Scientist: How does a nanobody grip a helical surface where greasy side chains lie among charged and polar ones? That is the problem posed by this YdcH family protein from Nitrospirota.

The target sequence: MEREDRVIEMLRQKNWQFRHLEKLHGQLDQSLQEMTRRRVLTPQEEIQKKEFQKKKLAAKDEMTTMIRHFQMGEGADLKSARSNPPLSARGH

The starting nanobody: QVQLVETGGGLVQPGGSLRLSCTASGFTLSDYLVTWYRQAPGKQRELVAVIFKNPSLTNYTDSVRGRFTISRDNTKNMVYLQMNSLKPEDTAVYYCNVPNSDSWGQGTQVTVSS

Predicted structure:
Amino acid sequence: MEREDRVIEMLRQKNWQFRHLEKLHGQLDQSLQEMTRRRVLTPQEEIQKKEFQKKKLAAKDEMTTMIRHFQMGEGADLKSARSNPPLSARGH
Amino acid sequence: QVQLVETGGGLVQPGGSLRLSCTASGFTLSDYLVTWYRQAPGKQRELVAVIFKNPSLTNYTDSVRGRFTISRDNTKNMVYLQMNSLKPEDTAVYYCNVPNSDSWGQGTQVTVSS
């Protein structure tokens, strides 16, 4: 759990696509919460709700895949993040 | 190892259309979410459109919603961006990419000008 949290934070800082997926997921979650509060939805709003639910799940699944990929050996070492001074400039 | 190549850019008048293609070699695109990005001179790269592994699931930035359509043809290992009703502000170099890739192609230039 602590290693996964460190991988997530590293992906947020270094991976443009991960940040966009996380933003999309949050926007969809917020929209779905609003729809749930209304209690009565039109047929078109019911279709949109199902589409948002599918997109939210797909974004979550992709973020999970990205985290798992890093954990399998490309960015799961969190020791250097604790010991190193901040770097002044990084790409991406 | 993996390579993505963007094609289909060009010069077009406002209101015109272009179809961009993203071609992959060395791997199967259907296993990945694919994103189109664009970068105008002096600006940061911005997301344009996303297509998920399920090709019926797509997302777009607000400025292109309703005008651009992302699609994929898994039998040809390609992803497309159909751009309609083009505007001068769509002028940029367009790139496609997959998750966890730091490799960017050269992109394809789209210029919308009178």

Colleague: It has to cover the nonpolar patches without leaving polar groups stranded away from water. The structures and binding outcomes we discuss are all model predictions, not experimental findings. Numbering runs sequentially along each chain, with no antibody scheme.

At the start, the binder's CDR2 lies against target Leu21, Leu24, Lys54, Lys55, Ala58 and Ala59. CDR1 and CDR3 meet Gln17 and Glu62, CDR3 also reaches Met66 and His69, and the framework rests on Trp16 and His20.

Scientist: The first trial is N100L, in CDR3. How does it fare?

Colleague: It is predicted to bind better and becomes the running best. Binder Asn100 lies against target Met66 and His69. Leucine keeps both and reaches Phe70 as the binder shifts. A nonpolar side chain probably suits these methionine and aromatic neighbours better than an amide does.

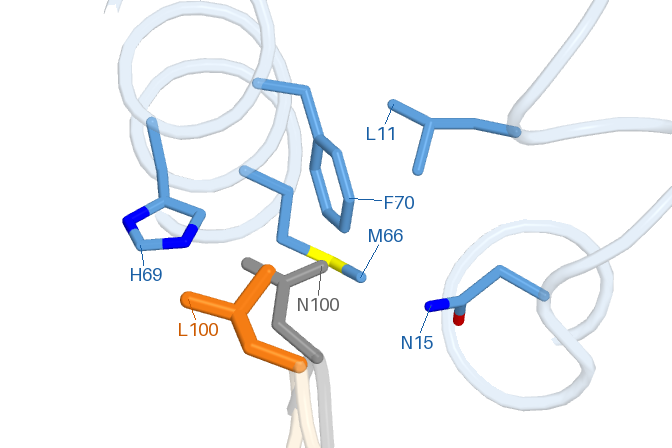
N100L beside target Met66, His69 and Phe70, with the old side chain gray, the new one orange and target residues blue. Dashes in these pictures mark polar contacts in a single prediction; a bond that most other predictions lack is treated as absent in the text.

Scientist: What about D102Y, further along CDR3?

Colleague: Predicted binding is about the same, so the running best stands. Binder Asp102 has no consistent partner, and tyrosine only grazes target Lys14 and Asn15, with some repositioning of the binder. The ring seems too peripheral to contribute much.

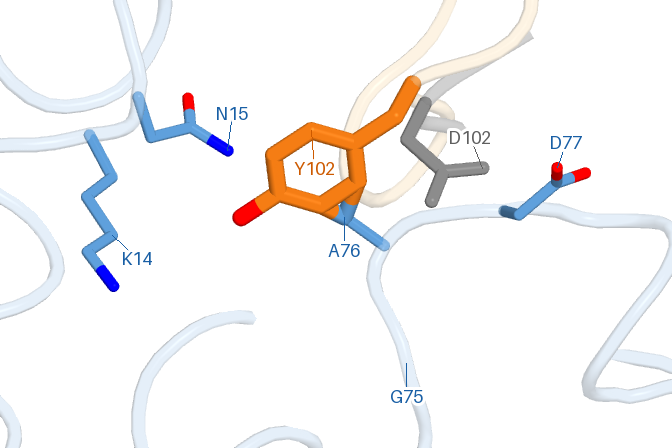
D102Y near target Lys14 and Asn15, with the old binder overlaid on the new pose.

Scientist: And F52R, in CDR2?

Colleague: The model has it binding far worse, and it is dropped. Binder Phe52 sits on target Leu21, Leu24, Ala58 and Ala59. With arginine there is no reliable placement of the binder, so new contacts are unknown. A charged group is plausibly a poor match for that hydrocarbon patch.

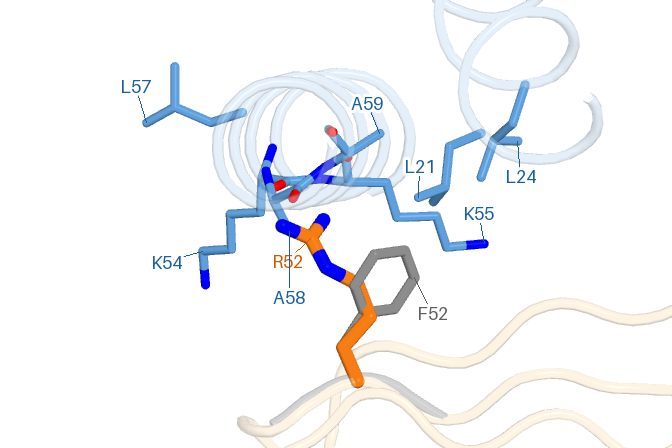
F52R near target Leu21, Leu24, Ala58 and Ala59, with the variant overlaid on the earlier design's pose.

Scientist: In the same loop, what does L57Y do?

Colleague: It is predicted to bind far worse, so leucine stays. Binder Leu57 leans on target Lys54, while the tyrosine variant has no trustworthy arrangement. The larger, rigid ring may be hard to accommodate, but that is a guess.

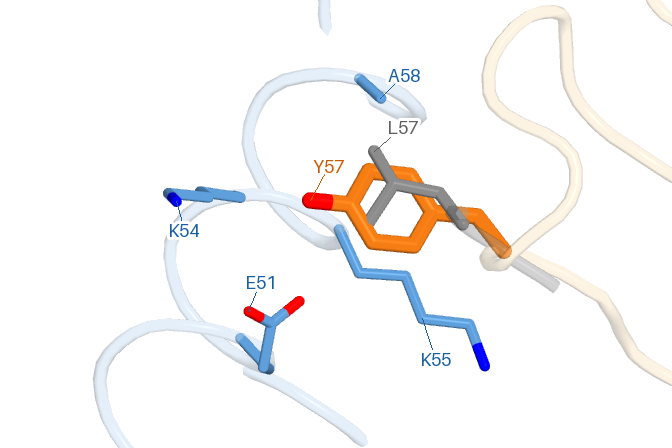
L57Y with target Glu51, Lys54, Lys55 and Ala58.

Scientist: How about L33E, in CDR1?

Colleague: Far worse binding is predicted, and the swap is discarded. Binder Leu33 touches target Leu21 and Glu62, and the model cannot place the glutamate variant with confidence. An acid there would presumably lose nonpolar contact with Leu21 and be repelled by Glu62.

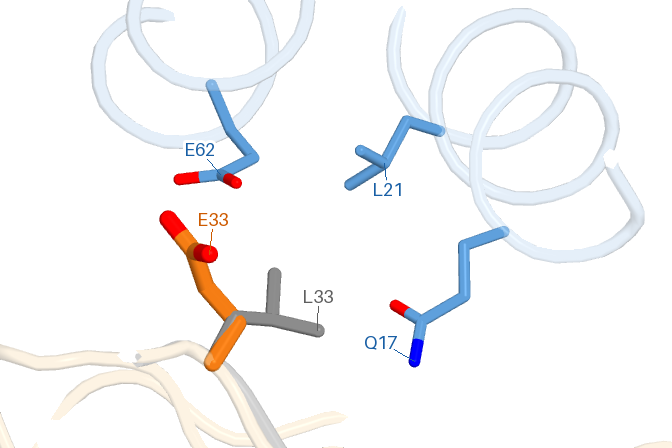
L33E near target Leu21 and Glu62, with the variant overlaid on the earlier design's pose.

Scientist: What happens with N59D, in CDR2?

Colleague: Computed binding hardly moves, and asparagine is retained. Like binder Asn59, aspartate rests on target Leu24, and it adds a salt bridge to Lys55. The attraction may only repay the cost of pulling water away from the charges.

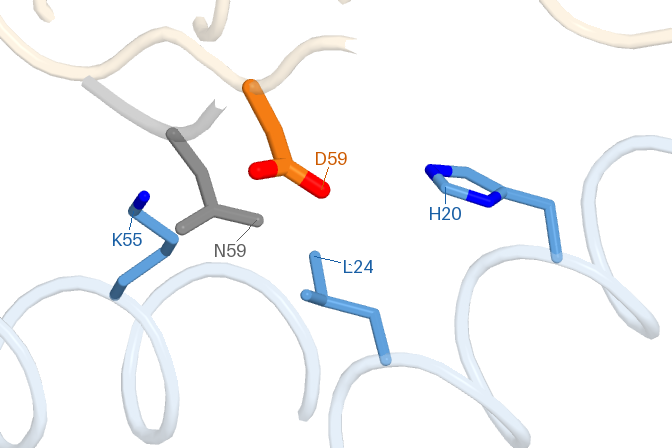
N59D with target His20, Leu24 and Lys55.

Scientist: And F52I?

Colleague: That variant is expected to bind far worse, so Phe52 remains. The ring's contacts with target Leu21, Leu24, Ala58 and Ala59 give way to an uncertain complex. Since isoleucine fares badly as well as arginine, being nonpolar seems insufficient here. The patch probably needs the ring's broad, flat shape.

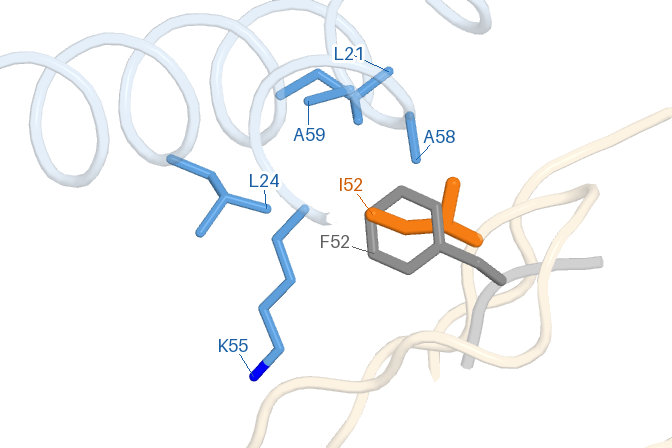
F52I with target Leu21, Leu24, Ala58 and Ala59.

Scientist: What about L33M/N97I, in CDR1 and CDR3?

Colleague: The pair is predicted to bind better and joins N100L in the running best. Binder Met33 keeps leucine's contacts with target Leu21 and Glu62, and Ile97 only brushes Gln17, as asparagine does. The binder shifts, bringing its Phe52 against Glu62. Flexible methionine or the more hydrophobic isoleucine could improve the fit, but neither can be credited separately.

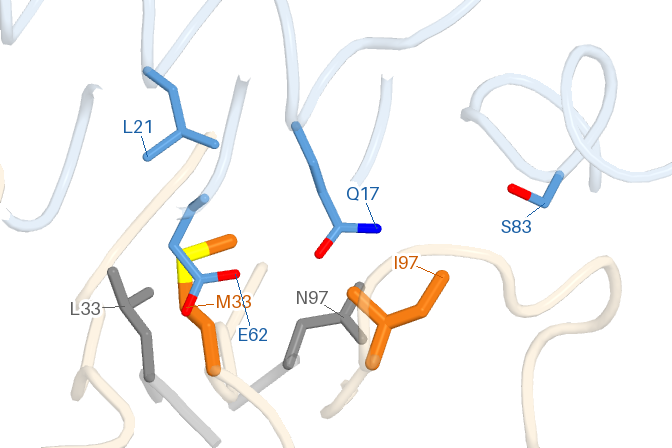
L33M/N97I with target Gln17, Leu21 and Glu62.

Scientist: Back in CDR2, how does N59V do?

Colleague: The prediction is essentially unchanged, as is the running best. Valine lies on target Leu24 just as binder Asn59 does. An amide, an acid and a small hydrocarbon all seem acceptable there.

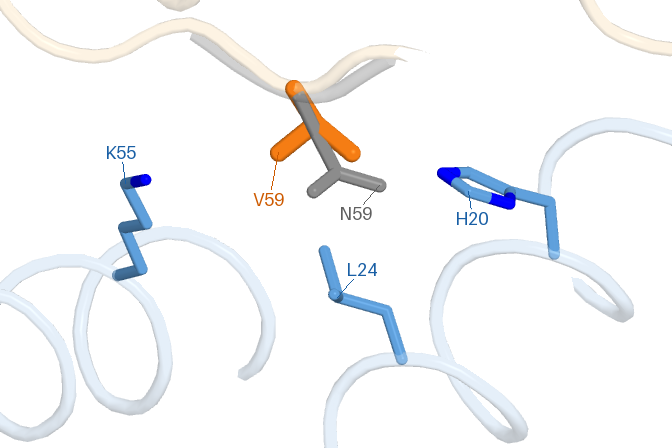
N59V with target His20, Leu24 and Lys55.

Scientist: The next trial is V50D, also in CDR2.

Colleague: It is predicted to bind far better and becomes the running best. Binder Val50 simply lies against target His20, whereas aspartate also hydrogen bonds to it. A short carboxylate is a natural partner for a histidine ring's NH.

The binder also resettles. Its Thr35 and Leu47 now meet target Trp16, and Thr35 forms a hydrogen bond to Gln17. In exchange, binder Phe52 leaves Leu21, and the Val98 backbone loses its bond to Gln17. The gain probably reflects both the bond to His20 and this new seating.

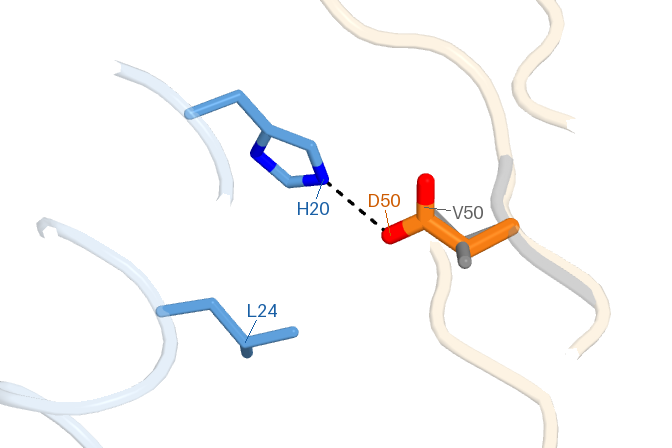
V50D beside target His20 and Leu24, with the old binder overlaid on the new pose.

Scientist: And P99D, in CDR3?

Colleague: Here the model predicts far worse binding, so proline stays. Binder Pro99 touches target Gln17 and Met66, but aspartate keeps only Met66. As the binder moves, its Thr35 and Ile97 lose Trp16 and its Leu100 loses His69, although Phe52 regains Leu21. Proline's rigid ring may hold the loop in a shape that supports its neighbours' contacts.

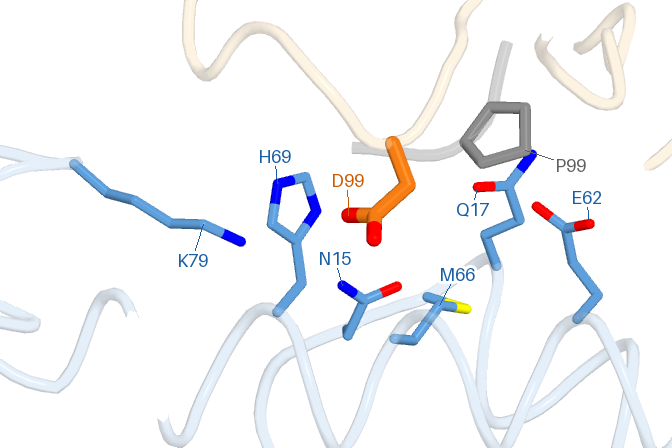
P99D with target Gln17, Glu62, Met66 and His69.

Scientist: What does D50K do?

Colleague: It is predicted to bind far worse, and Asp50 is kept. Lysine lies along target His20 and Leu21 but lacks aspartate's hydrogen bond. The binder shifts, so its Phe52 meets Leu21 and Leu24 and its Val98 backbone bonds to Gln17. Meanwhile Ile97 and Pro99 come off Gln17, and Pro99 off Met66. A long, positive side chain apparently cannot replace a short acceptor beside His20.

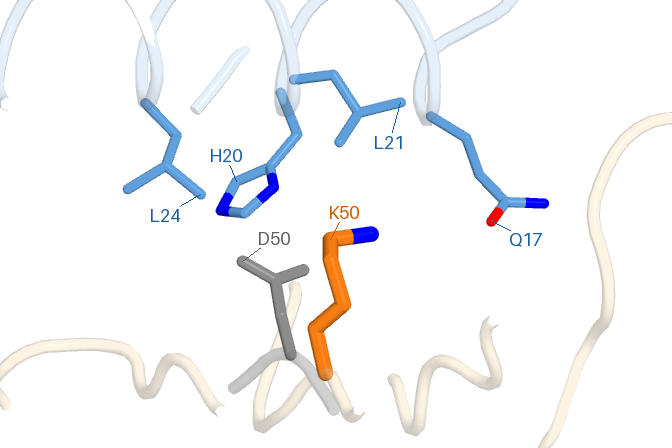
D50K with target Gln17, His20, Leu21 and Leu24.

Scientist: How does L57N fare?

Colleague: It makes no clear difference to predicted binding and is not carried forward. Asparagine keeps binder Leu57's contact with target Lys54 and adds a hydrogen bond to that residue's backbone. With a shift, binder Phe52 reaches Leu21 and Asn59 reaches Lys55. The added contacts bring no evident benefit, but a polar residue of about leucine's size seems tolerated.

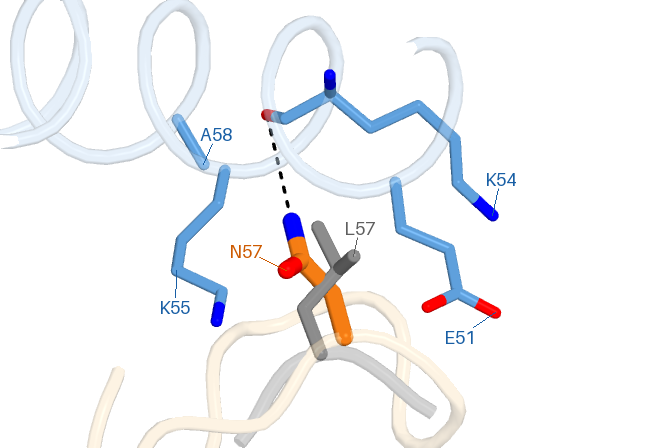
L57N with target Glu51, Lys54, Lys55 and Ala58.

Scientist: What about Y32F, in CDR1?

Colleague: The two are expected to bind about equally, so tyrosine stays. Neither ring at binder position 32 has a lasting contact with the target, which probably explains why the hydroxyl matters so little.

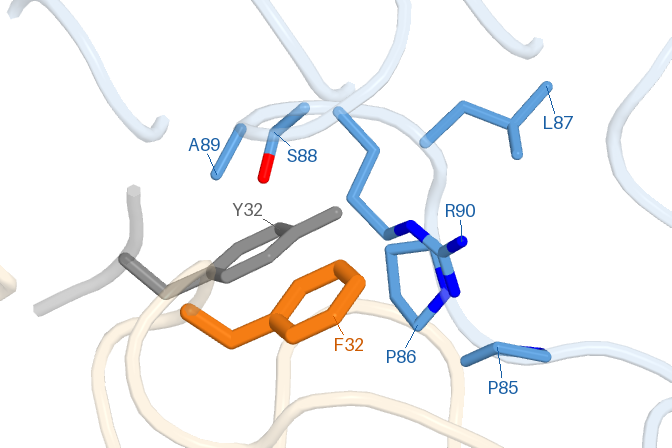
Y32F with the target stretch from Pro85 to Arg90.

Scientist: And L57Y/N59R, together in CDR2?

Colleague: This combination is predicted to bind far worse and is set aside. Binder Tyr57 keeps target Lys54 and adds Ala58, while Arg59 keeps Leu24 and hydrogen bonds to the His20 backbone. But the binder moves, and its Asp50 no longer fits snugly against His20. The larger side chains may disturb that pairing. L57Y's poor showing alone, in an earlier design, makes tyrosine a suspect, but arginine's share is unknown.

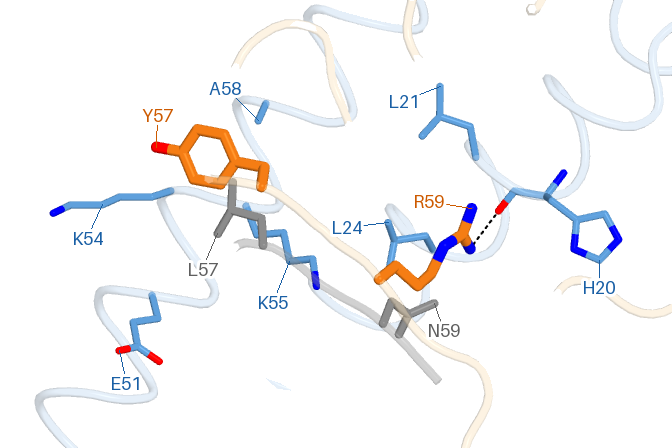
L57Y/N59R with target His20, Leu24, Lys54 and Ala58.

Scientist: What happens with Y32I/T35Q, in CDR1?

Colleague: Predicted binding is far worse, and neither swap is kept. Binder position 32 still has no regular partner. Thr35 lies on target Trp16 and hydrogen bonds to Gln17, whereas glutamine only rests against Gln17. The binder shifts and its Leu47 and Ile97 also lose Trp16, though Phe52 gains Leu21 and the Val98 backbone bonds to Gln17. The longer glutamine may upset the fit around Trp16, but isoleucine could also alter the loop, and the effects cannot be separated.

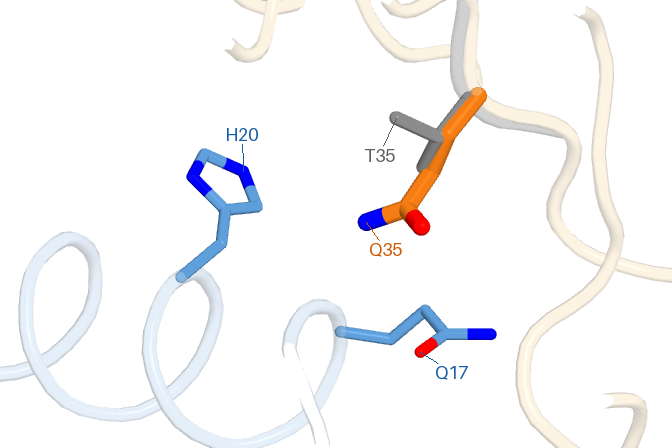
Y32I/T35Q near target Gln17 and His20, with the old binder overlaid on the new pose.

Scientist: Which design comes out best overall?

Colleague: The one carrying L33M/V50D/N97I/N100L. It is predicted to bind far better than the starting nanobody, and the model is confident about its interface.

Its sequence: QVQLVETGGGLVQPGGSLRLSCTASGFTLSDYMVTWYRQAPGKQRELVADIFKNPSLTNYTDSVRGRFTISRDNTKNMVYLQMNSLKPEDTAVYYCIVPLSDSWGQGTQVTVSS

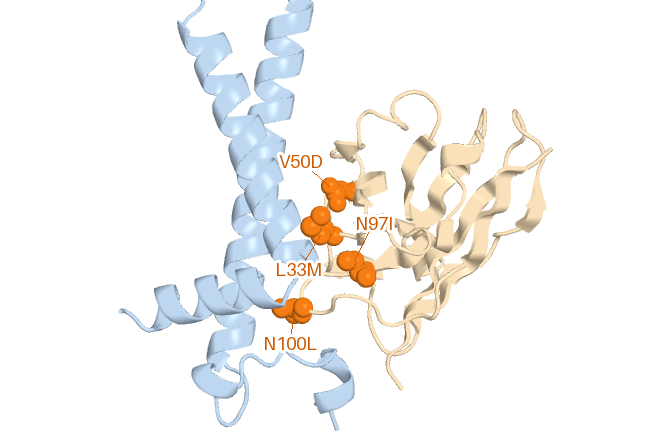
The whole final complex, with the target pale blue, the binder pale orange and side chains that differ from the start as orange spheres.

Scientist: So what does this target want from a binder?

Colleague: The predictions favor a short acid at binder position 50, hydrogen bonded to target His20, and an aromatic ring at 52, against Lys55, Ala58, Ala59 and Glu62. In CDR3 they favor proline at 99, on Gln17 and Met66, and a nonpolar leucine at 100, on Met66 and His69.

Target Trp16 is surrounded by binder Thr35, Tyr37, Arg45, Leu47 and Ile97, with the small hydroxyl side chain of Thr35 also bonding to Gln17. Binder Met33 covers target Leu21 and Glu62, though its predicted benefit is seen only together with Ile97. Binder positions 57 and 59 accept the modest-sized alternatives tried, without gain.

The predictions argue against an acid at binder position 33 or 99, lysine at 50, arginine or isoleucine at 52, and tyrosine at 57. They also caution against trusting an extra salt bridge or hydrogen bond for its own sake, and favor swaps that preserve the fit around target Trp16, Gln17 and His20.